# Pairing a minibinder with the edge of a Flavobacterium beta-barrel protein

The binder covered the C-terminal strand of an outer membrane beta-barrel protein from Flavobacterium, along with hydrophobic side chains on the neighboring strands. The exposed edge of such a strand offers backbone hydrogen bonds to a partner, while its side chains alternate between the two faces of the sheet.

Target sequence: MSLNHFNLNTIYGFELRSGFKGFFNYHFGSKWNYNQVKTTITNDFTNNISFLDLSFMFSKKFNIQLQSERYFFANLDSNNNKYYFLDLEARYTVKENKLTFFLSGNNLFNTTTFKNYNITDIDISKTEYKLQPRYILLKMEFRF

Starting binder, 64 residues: MEEEEFIIEEDDKGAVMRAYLLKEDGKLLITVAQLNIDAFTPEELIEKLKNALKKSLEIMKKFE

Predicted complex (target, then binder):
């Protein structure tokens, strides 16, 4: 009989967002997820997710947005424990309420696989997700 | 709100064109092109974007 089977999970972090600035806006943060699993052996690790979102309002008709994320999984080997994502989007309004173009670059760091590990007791399960390679997306919105 | 979708072109390199008609809003949203960056040379990317844009503008003129 195991009387000292124990799991602990603690989440801590911060985020900071700009107010109502017209030209430049930011939103960034970081979150740590500490896990401790005690069975016959004590295992602990801390995972981290960080993000950085930027917005540049060059004019009422032109803005650029940047979205980036970094994942760190401490329970994976060093070749598979970090993942980076970067997306950019430029929005251009040709005529207000009539015609707008969107040009984006998605997954620009070209992260094509994403591995996630679930740890219970000392057993490990792995899930691997395949992601779309980096691409350009051009969209048009027209109101008639 | 009703939405109509059609796909004009799709291949294993990721080139696709889609159009949505949002009847209640009087709005046409077109994905002009979705292109896998590493599947094409820069010249090919530009040419595909130009052709997709030309076709989308022809569609837009029908709702002018």
């Amino acid at each position: 009989m195991s009387l000292n089977h124990f799991n602990l999970n603690t989440i801590y972090g911060f985020e900071l967002r700009s107010g109502f600035k017209g030209f430049f806006n930011y939103h960034f943060g970081s979150k740590w997820n500490y896990n401790q699993v005690k069975t016959t052996i004590t295992n602990d690790f801390t995972n981290n997710i960080s993000f950085l979102d930027l917005s540049f309002m060059f004019s009422k008709k032109f803005n650029i947005q940047l979205q980036s994320e970094r994942y760190f999984f401490a329970n994976l080997d060093s070749n598979n424990n970090k993942y980076y994502f970067l997306d950019l989007e430029a929005r251009y309004t040709v005529k207000e309420n009539k015609l707008t173009f969107f040009l984006s670059g998605n997954n620009l760091f070209n992260t094509t696989t994403f591995k996630n590990y679930n740890i219970t007791d000392i057993d490990i399960s792995k899930t691997e997700y395949k992601l779309q390679p980096r691409y350009i997306l051009l969209k048009m919105e027209f109101r008639f | 709100m009703e939405e109509e979708e059609f796909i004009i072109e799709e291949d294993d390199k990721g080139a696709v064109m889609r159009a949505y008609l949002l009847k209640e809003d009087g709005k046409l949203l077109i994905t002009v092109a979705q292109l896998n960056i590493d599947a094409f040379t820069p010249e090919e990317l530009i040419e595909k974007l130009k052709n997709a844009l030309k076709k989308s503008l022809e569609i837009m003129k029908k709702f002018e």

The binder's third strand and flanking loops ran antiparallel to target residues R134 to F144. Its helix lay against target L99, F101, L138, M140, F142 and F144. Binder K27 formed a salt bridge with target E141, and binder D38 formed another with target R134.

All structures and outcomes here were computed, so each verdict reflects a model's assessment of the interface and was not measured in an assay. Each step made substitutions in the binder and compared the result with the best design so far.

## The pairing strand and its loops

Step 1 made K27Q+D38Q, and predicted affinity fell sharply. Glutamine is polar but uncharged, so it could replace neither salt bridge, and the model could no longer place the binder with confidence. Lost charge pairing was a plausible cause, but the two positions could not be judged separately.

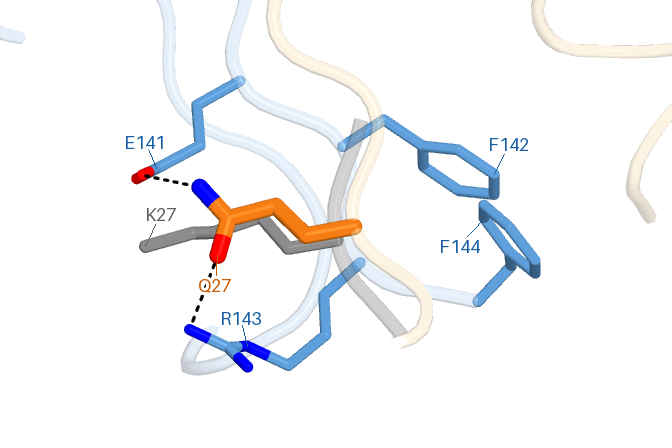
K27Q beside target E141, F142, R143 and F144, with the old side chain gray, the new one orange and the target's residues blue. In every panel, a dashed line is a polar contact in that particular model; a bond that most other predictions lack is treated as absent in the text.

G26D+L29Y, in step 2, left predicted affinity about the same. Binder D26 kept the glycine's backbone hydrogen bond to target F144. Binder Y29 packed on target E141 as leucine had and added a hydrogen bond, while binder K27 stopped packing there. An extra hydrogen bond may earn little when its partners could otherwise bond to water.

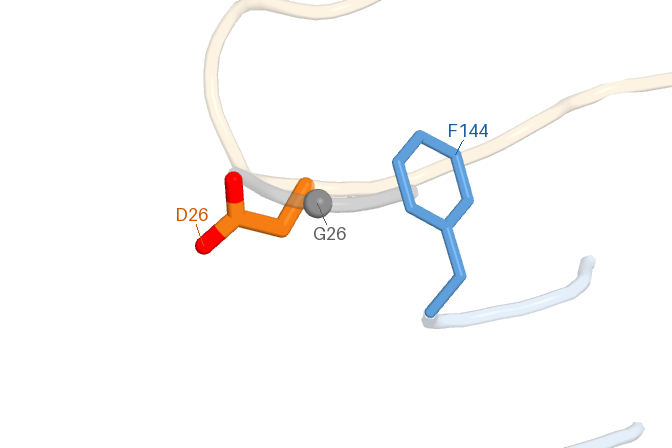
G26D beside target F144.

In step 3, Q34F was predicted to boost binding, and it was carried forward in a new best design so far. The glutamine had packed on target Y135 and L137. The phenylalanine instead packed on target I136 and made a backbone hydrogen bond to it, while binder L35 took up packing on Y135. Binder V32 lost its packing on target L138 and K139, and binder A33 its backbone bond to L138. The strand had settled differently, and a hydrophobic ring probably suited this largely nonpolar stretch better than an amide.

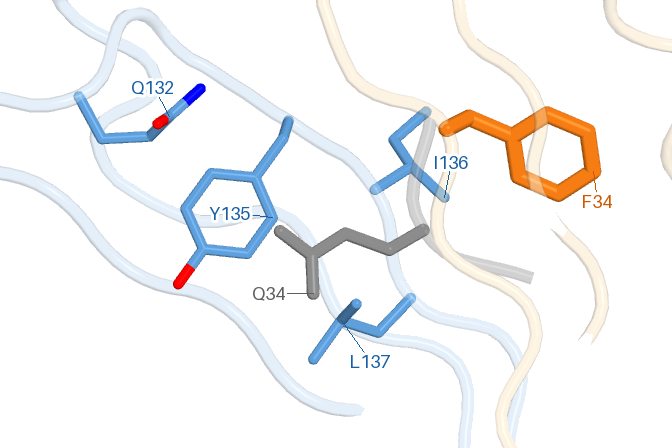
Q34F with target Q132, Y135, I136 and L137.

## The strand and the helix beside it

Step 4, V32E+L45K, came out far behind in the prediction. Binder E32 kept the valine's backbone bond to target L138. On the helix, L45 had only grazed target I136, and the lysine made no lasting contact. Binder I37 also lost its packing on target Y135. Putting charges near hydrophobic surfaces may have been costly, but neither substitution could be singled out.

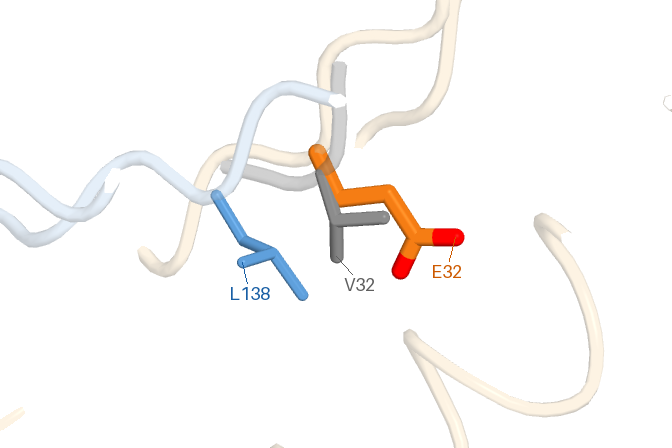
V32E beside target L138.

M60A was computed to be roughly neutral in step 5. The methionine had reached from the helix to target L99, M140 and F142, and alanine still touched the latter two. The long reach to L99 appeared dispensable.

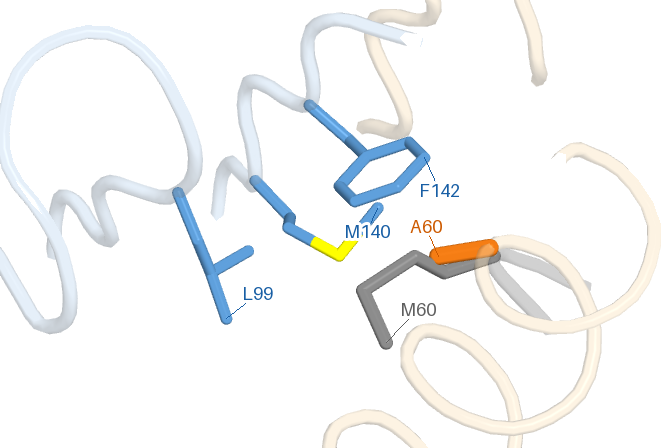
M60A with target L99, M140 and F142.

Step 6 introduced T31I, with no clear change in predicted affinity. Threonine and isoleucine both packed on target K139. Both branch at the beta carbon, a shape that suits strands, and the extra hydrophobic bulk found no new partner.

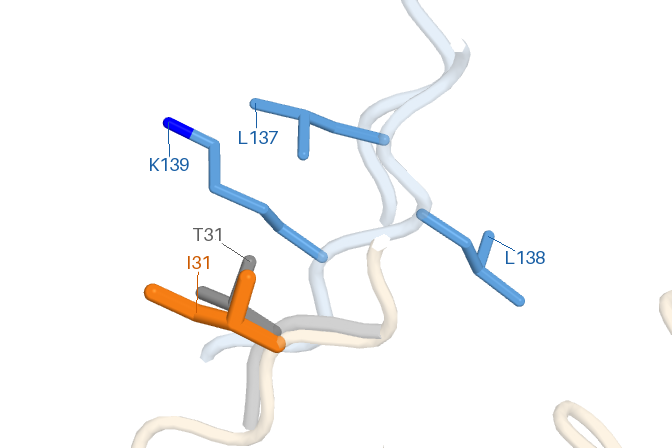
T31I with target L137, L138 and K139.

## Side chains along the paired edge

With D38E in step 7, predicted affinity held steady. Glutamate preserved the salt bridge to target R134, suggesting that this loop position could accommodate either length of acidic side chain.

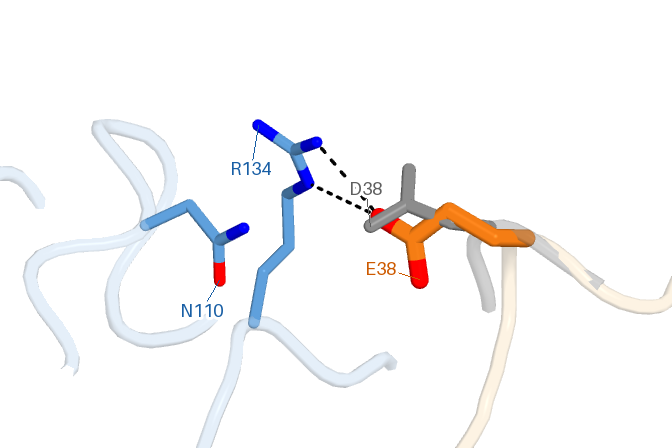
D38E with target N110 and R134.

Step 8, L29I, came out level in the prediction. Isoleucine kept the packing on target E141 and added target K139, while binder K27 lost both its packing and its salt bridge with E141. Either the changes offset each other or that bridge contributed little.

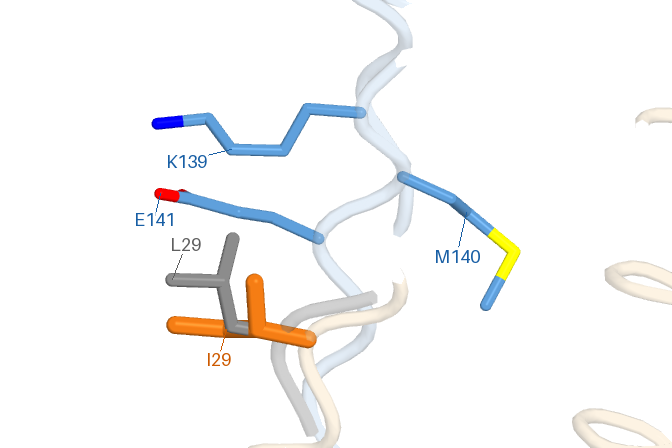
L29I with target K139, M140 and E141.

A33I, in step 9, made little difference to predicted binding. Alanine had only brushed target I136 and L137, whereas isoleucine packed on L137. There was room for a larger side chain, but filling it brought no evident reward.

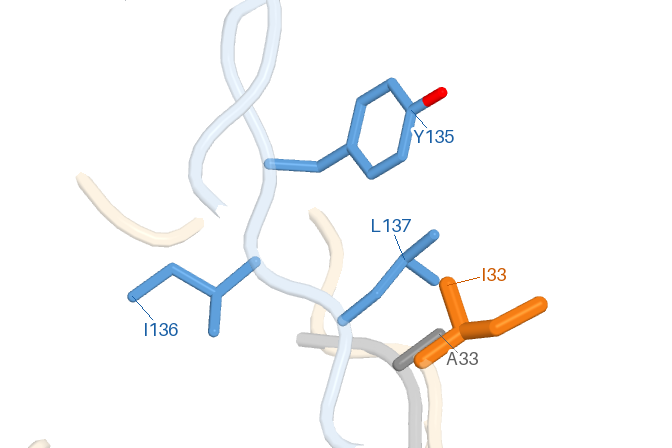
A33I with target Y135, I136 and L137.

Step 10 combined K27G+L35I and was computed to be about neutral. Binder I35 packed on target Y135 as leucine had, although binder I37 lost that contact. Glycine gave up the lysine's packing on target E141 and R143 and its bridge to E141, but also removed a positive charge from beside R143. This suggested that the lysine was dispensable and made D38Q the likelier source of the loss in step 1.

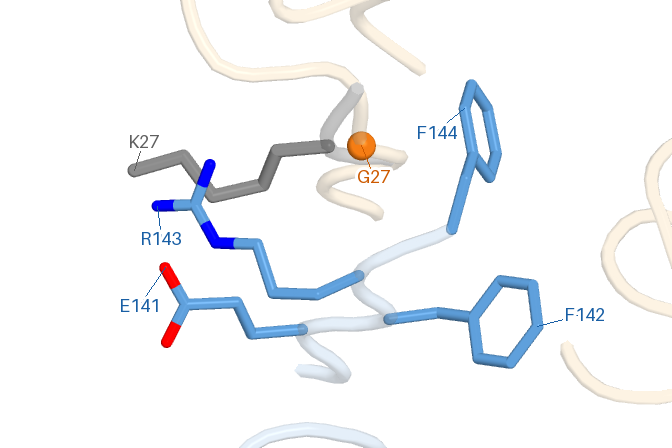
K27G with target E141, F142, R143 and F144.

## The hydrophobic face under the helix

In step 11, I30L+L49F was predicted to diminish binding greatly. Binder L30 kept the backbone bond and packing with target M140. Binder F49 packed on target L138, where leucine had only lightly touched L103, I136 and L138. Elsewhere, binder L21, I37 and L53 lost their packing on target F144, Y135 and F101, respectively. The larger ring may have disturbed how the helix sat, though the altered branching at position 30 could also have mattered.

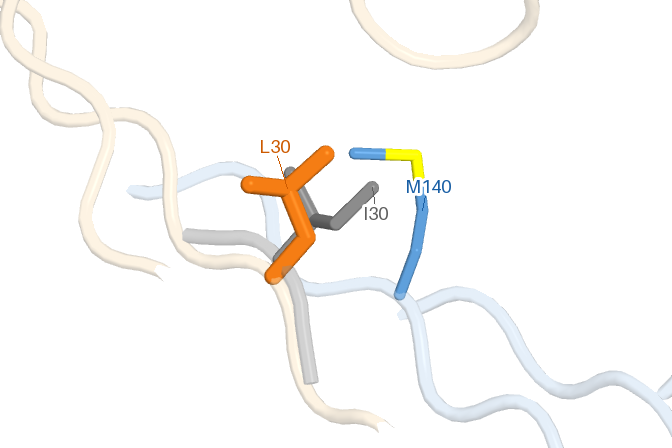
I30L beside target M140.

Predicted affinity fell steeply with D38T+L53Q in step 12. No reliable binding arrangement emerged, so new contacts could not be read. Threonine lacked the charge that had paired with target R134, and glutamine put a polar group where leucine had packed on target F101. Either could explain the loss, although this was the second large drop to involve an uncharged residue at position 38.

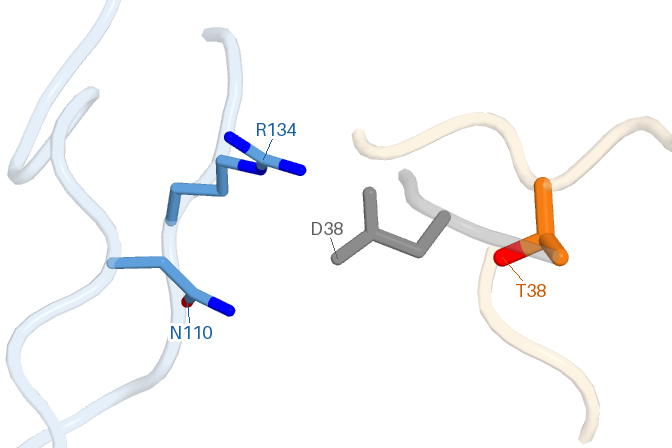
D38T with target N110 and R134, the variant being laid onto the earlier design's pose.

Step 13, L45W+M60E, was computed to be strongly unfavorable. Tryptophan made no stable contact in place of the leucine's light touch on target I136. Glutamate kept only target F142 of the methionine's three partners, and binder L35 and I37 both lost their packing on target Y135. Since alanine had been tolerated at position 60, a charge against this hydrophobic patch was a likelier problem than lost bulk. The tryptophan may have contributed too.

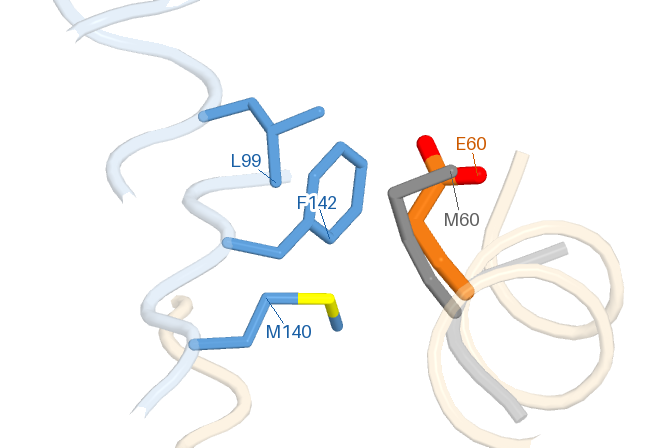
M60E with target L99, M140 and F142.

## The middle of the strand and the loop before it

In step 14, T31V+V32E raised predicted affinity, and both substitutions joined Q34F in the best design so far. Binder T31 had packed on target K139, but V31 packed on target M140 and made a backbone bond to it. Position 32 traded its backbone bond with target L138 for packing on L137 and K139. The backbone bond to target F144 passed from binder G26 to K27, which lost its bridge to target E141.

Together these changes indicated a one-residue shift in register, meaning which residues lie opposite each other. That would turn the valine toward the hydrophobic face and the glutamate toward the face bearing a lysine, a sensible setting for each. V32E had been part of the large loss in step 4, with a different partner and the old register, so the gain here could be credited only to the pair.

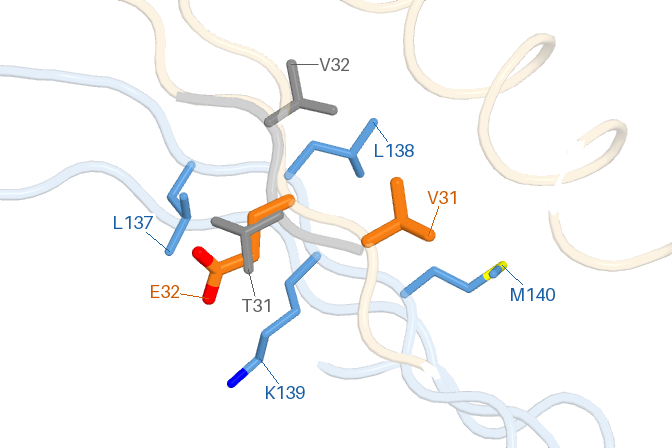
T31V+V32E with target L137, L138, K139 and M140.

Step 15 made V16F+K27G, and predicted affinity stayed about level. Neither valine nor phenylalanine at position 16, on the binder's second strand, held a contact with the target. Glycine lost the lysine's packing on target F144 but kept the backbone bond, and binder L29 stopped packing on target F142.

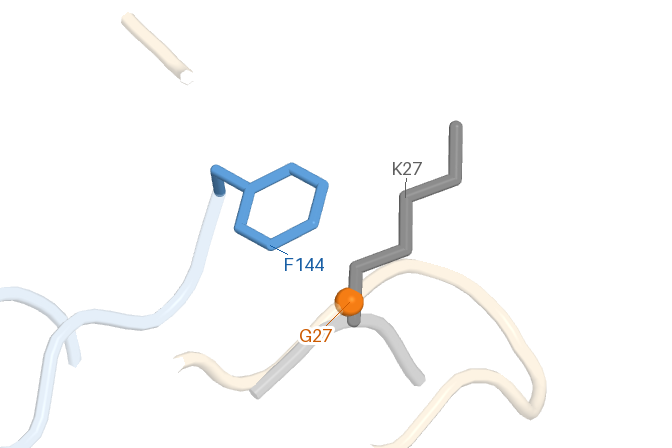
K27G, made together with V16F, beside target F144.

K27G alone, in step 16, was also computed to be neutral. Again the backbone bond to target F144 survived, while the packing at position 27 and that of binder L29 on target F142 disappeared. In this register, position 27 seemed to serve mainly through its backbone.

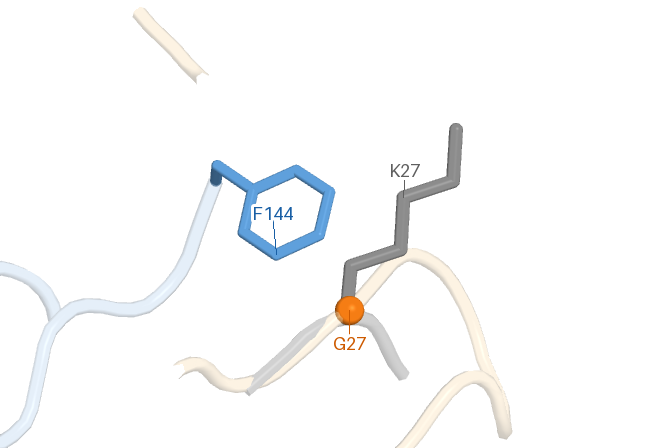
K27G alone beside target F144.

## The helix against the target sheet

Step 17, L49W, came out behind in the prediction. Leucine had packed on target I136 and L138, whereas tryptophan left I136 and spread across F101, L138, K139 and M140. Meanwhile binder I37 lost its backbone bond to target R134 and its packing on Y135, and binder L29 lost target F142. The bulky ring apparently made its contacts at the expense of the strand's fit, a reading consistent with the loss involving L49F.

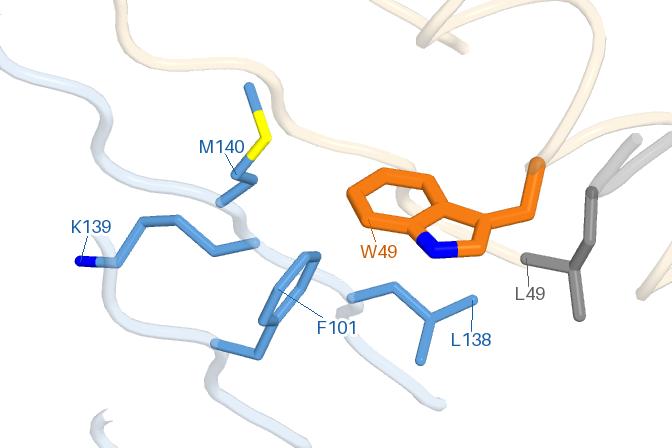
L49W with target F101, L138, K139 and M140, the old binder being laid onto the new pose.

In step 18, M60A left predicted affinity essentially unchanged. As in step 5, alanine kept target M140 and F142 and gave up L99. Binder L57 gained packing on target F101, and binder E32 lost target L137. A small nonpolar residue thus seemed sufficient in either register.

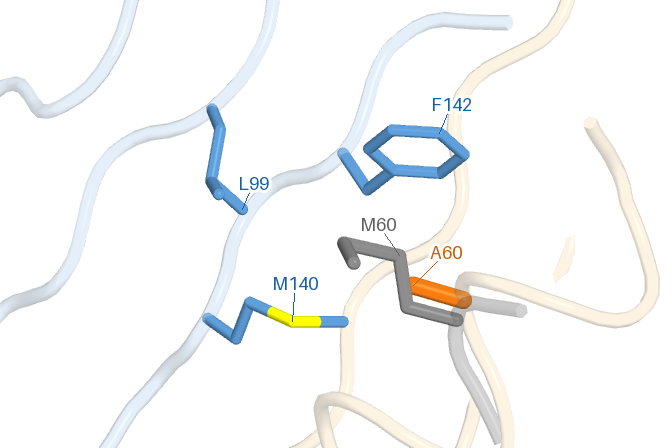
M60A with target L99, M140 and F142.

## What this surface asks of a binder

The best design overall came from step 14 and carried T31V+V32E+Q34F. It came out far ahead of the starting binder in the prediction, and its interface was modelled with confidence.

Final binder: MEEEEFIIEEDDKGAVMRAYLLKEDGKLLIVEAFLNIDAFTPEELIEKLKNALKKSLEIMKKFE

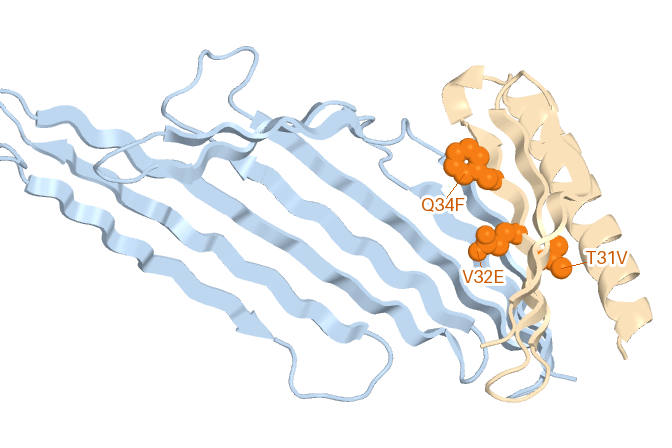
The whole final complex, with the target pale blue, the binder pale orange and the side chains that differ from the start as orange spheres.

The predictions favored a regular ladder of backbone bonds, joining binder K27, L29, V31, A33, L35 and I37 to target F144, F142, M140, L138, I136 and R134, respectively. Along it they favored valine at binder position 31 against target M140, together with glutamate at 32 beside target L137 and K139. They also favored an aromatic ring at 34, which in the final design lay on target Y135 and L137. At binder position 38, either acidic residue served opposite target R134.

On the helix, the favored designs kept leucine at 45, 49 and 53, covering target I136, L138 and F101. Position 60 accepted methionine or alanine, and position 27 needed no side chain.

The clearest thing to avoid was a bulky ring at binder position 49. Removing the charge at 38, putting glutamine at 53 or glutamate at 60, and placing lysine or tryptophan at 45 all accompanied large predicted losses, though only in paired substitutions. Added side-chain contacts often brought no benefit, and both predicted gains came with changes in how the strands paired.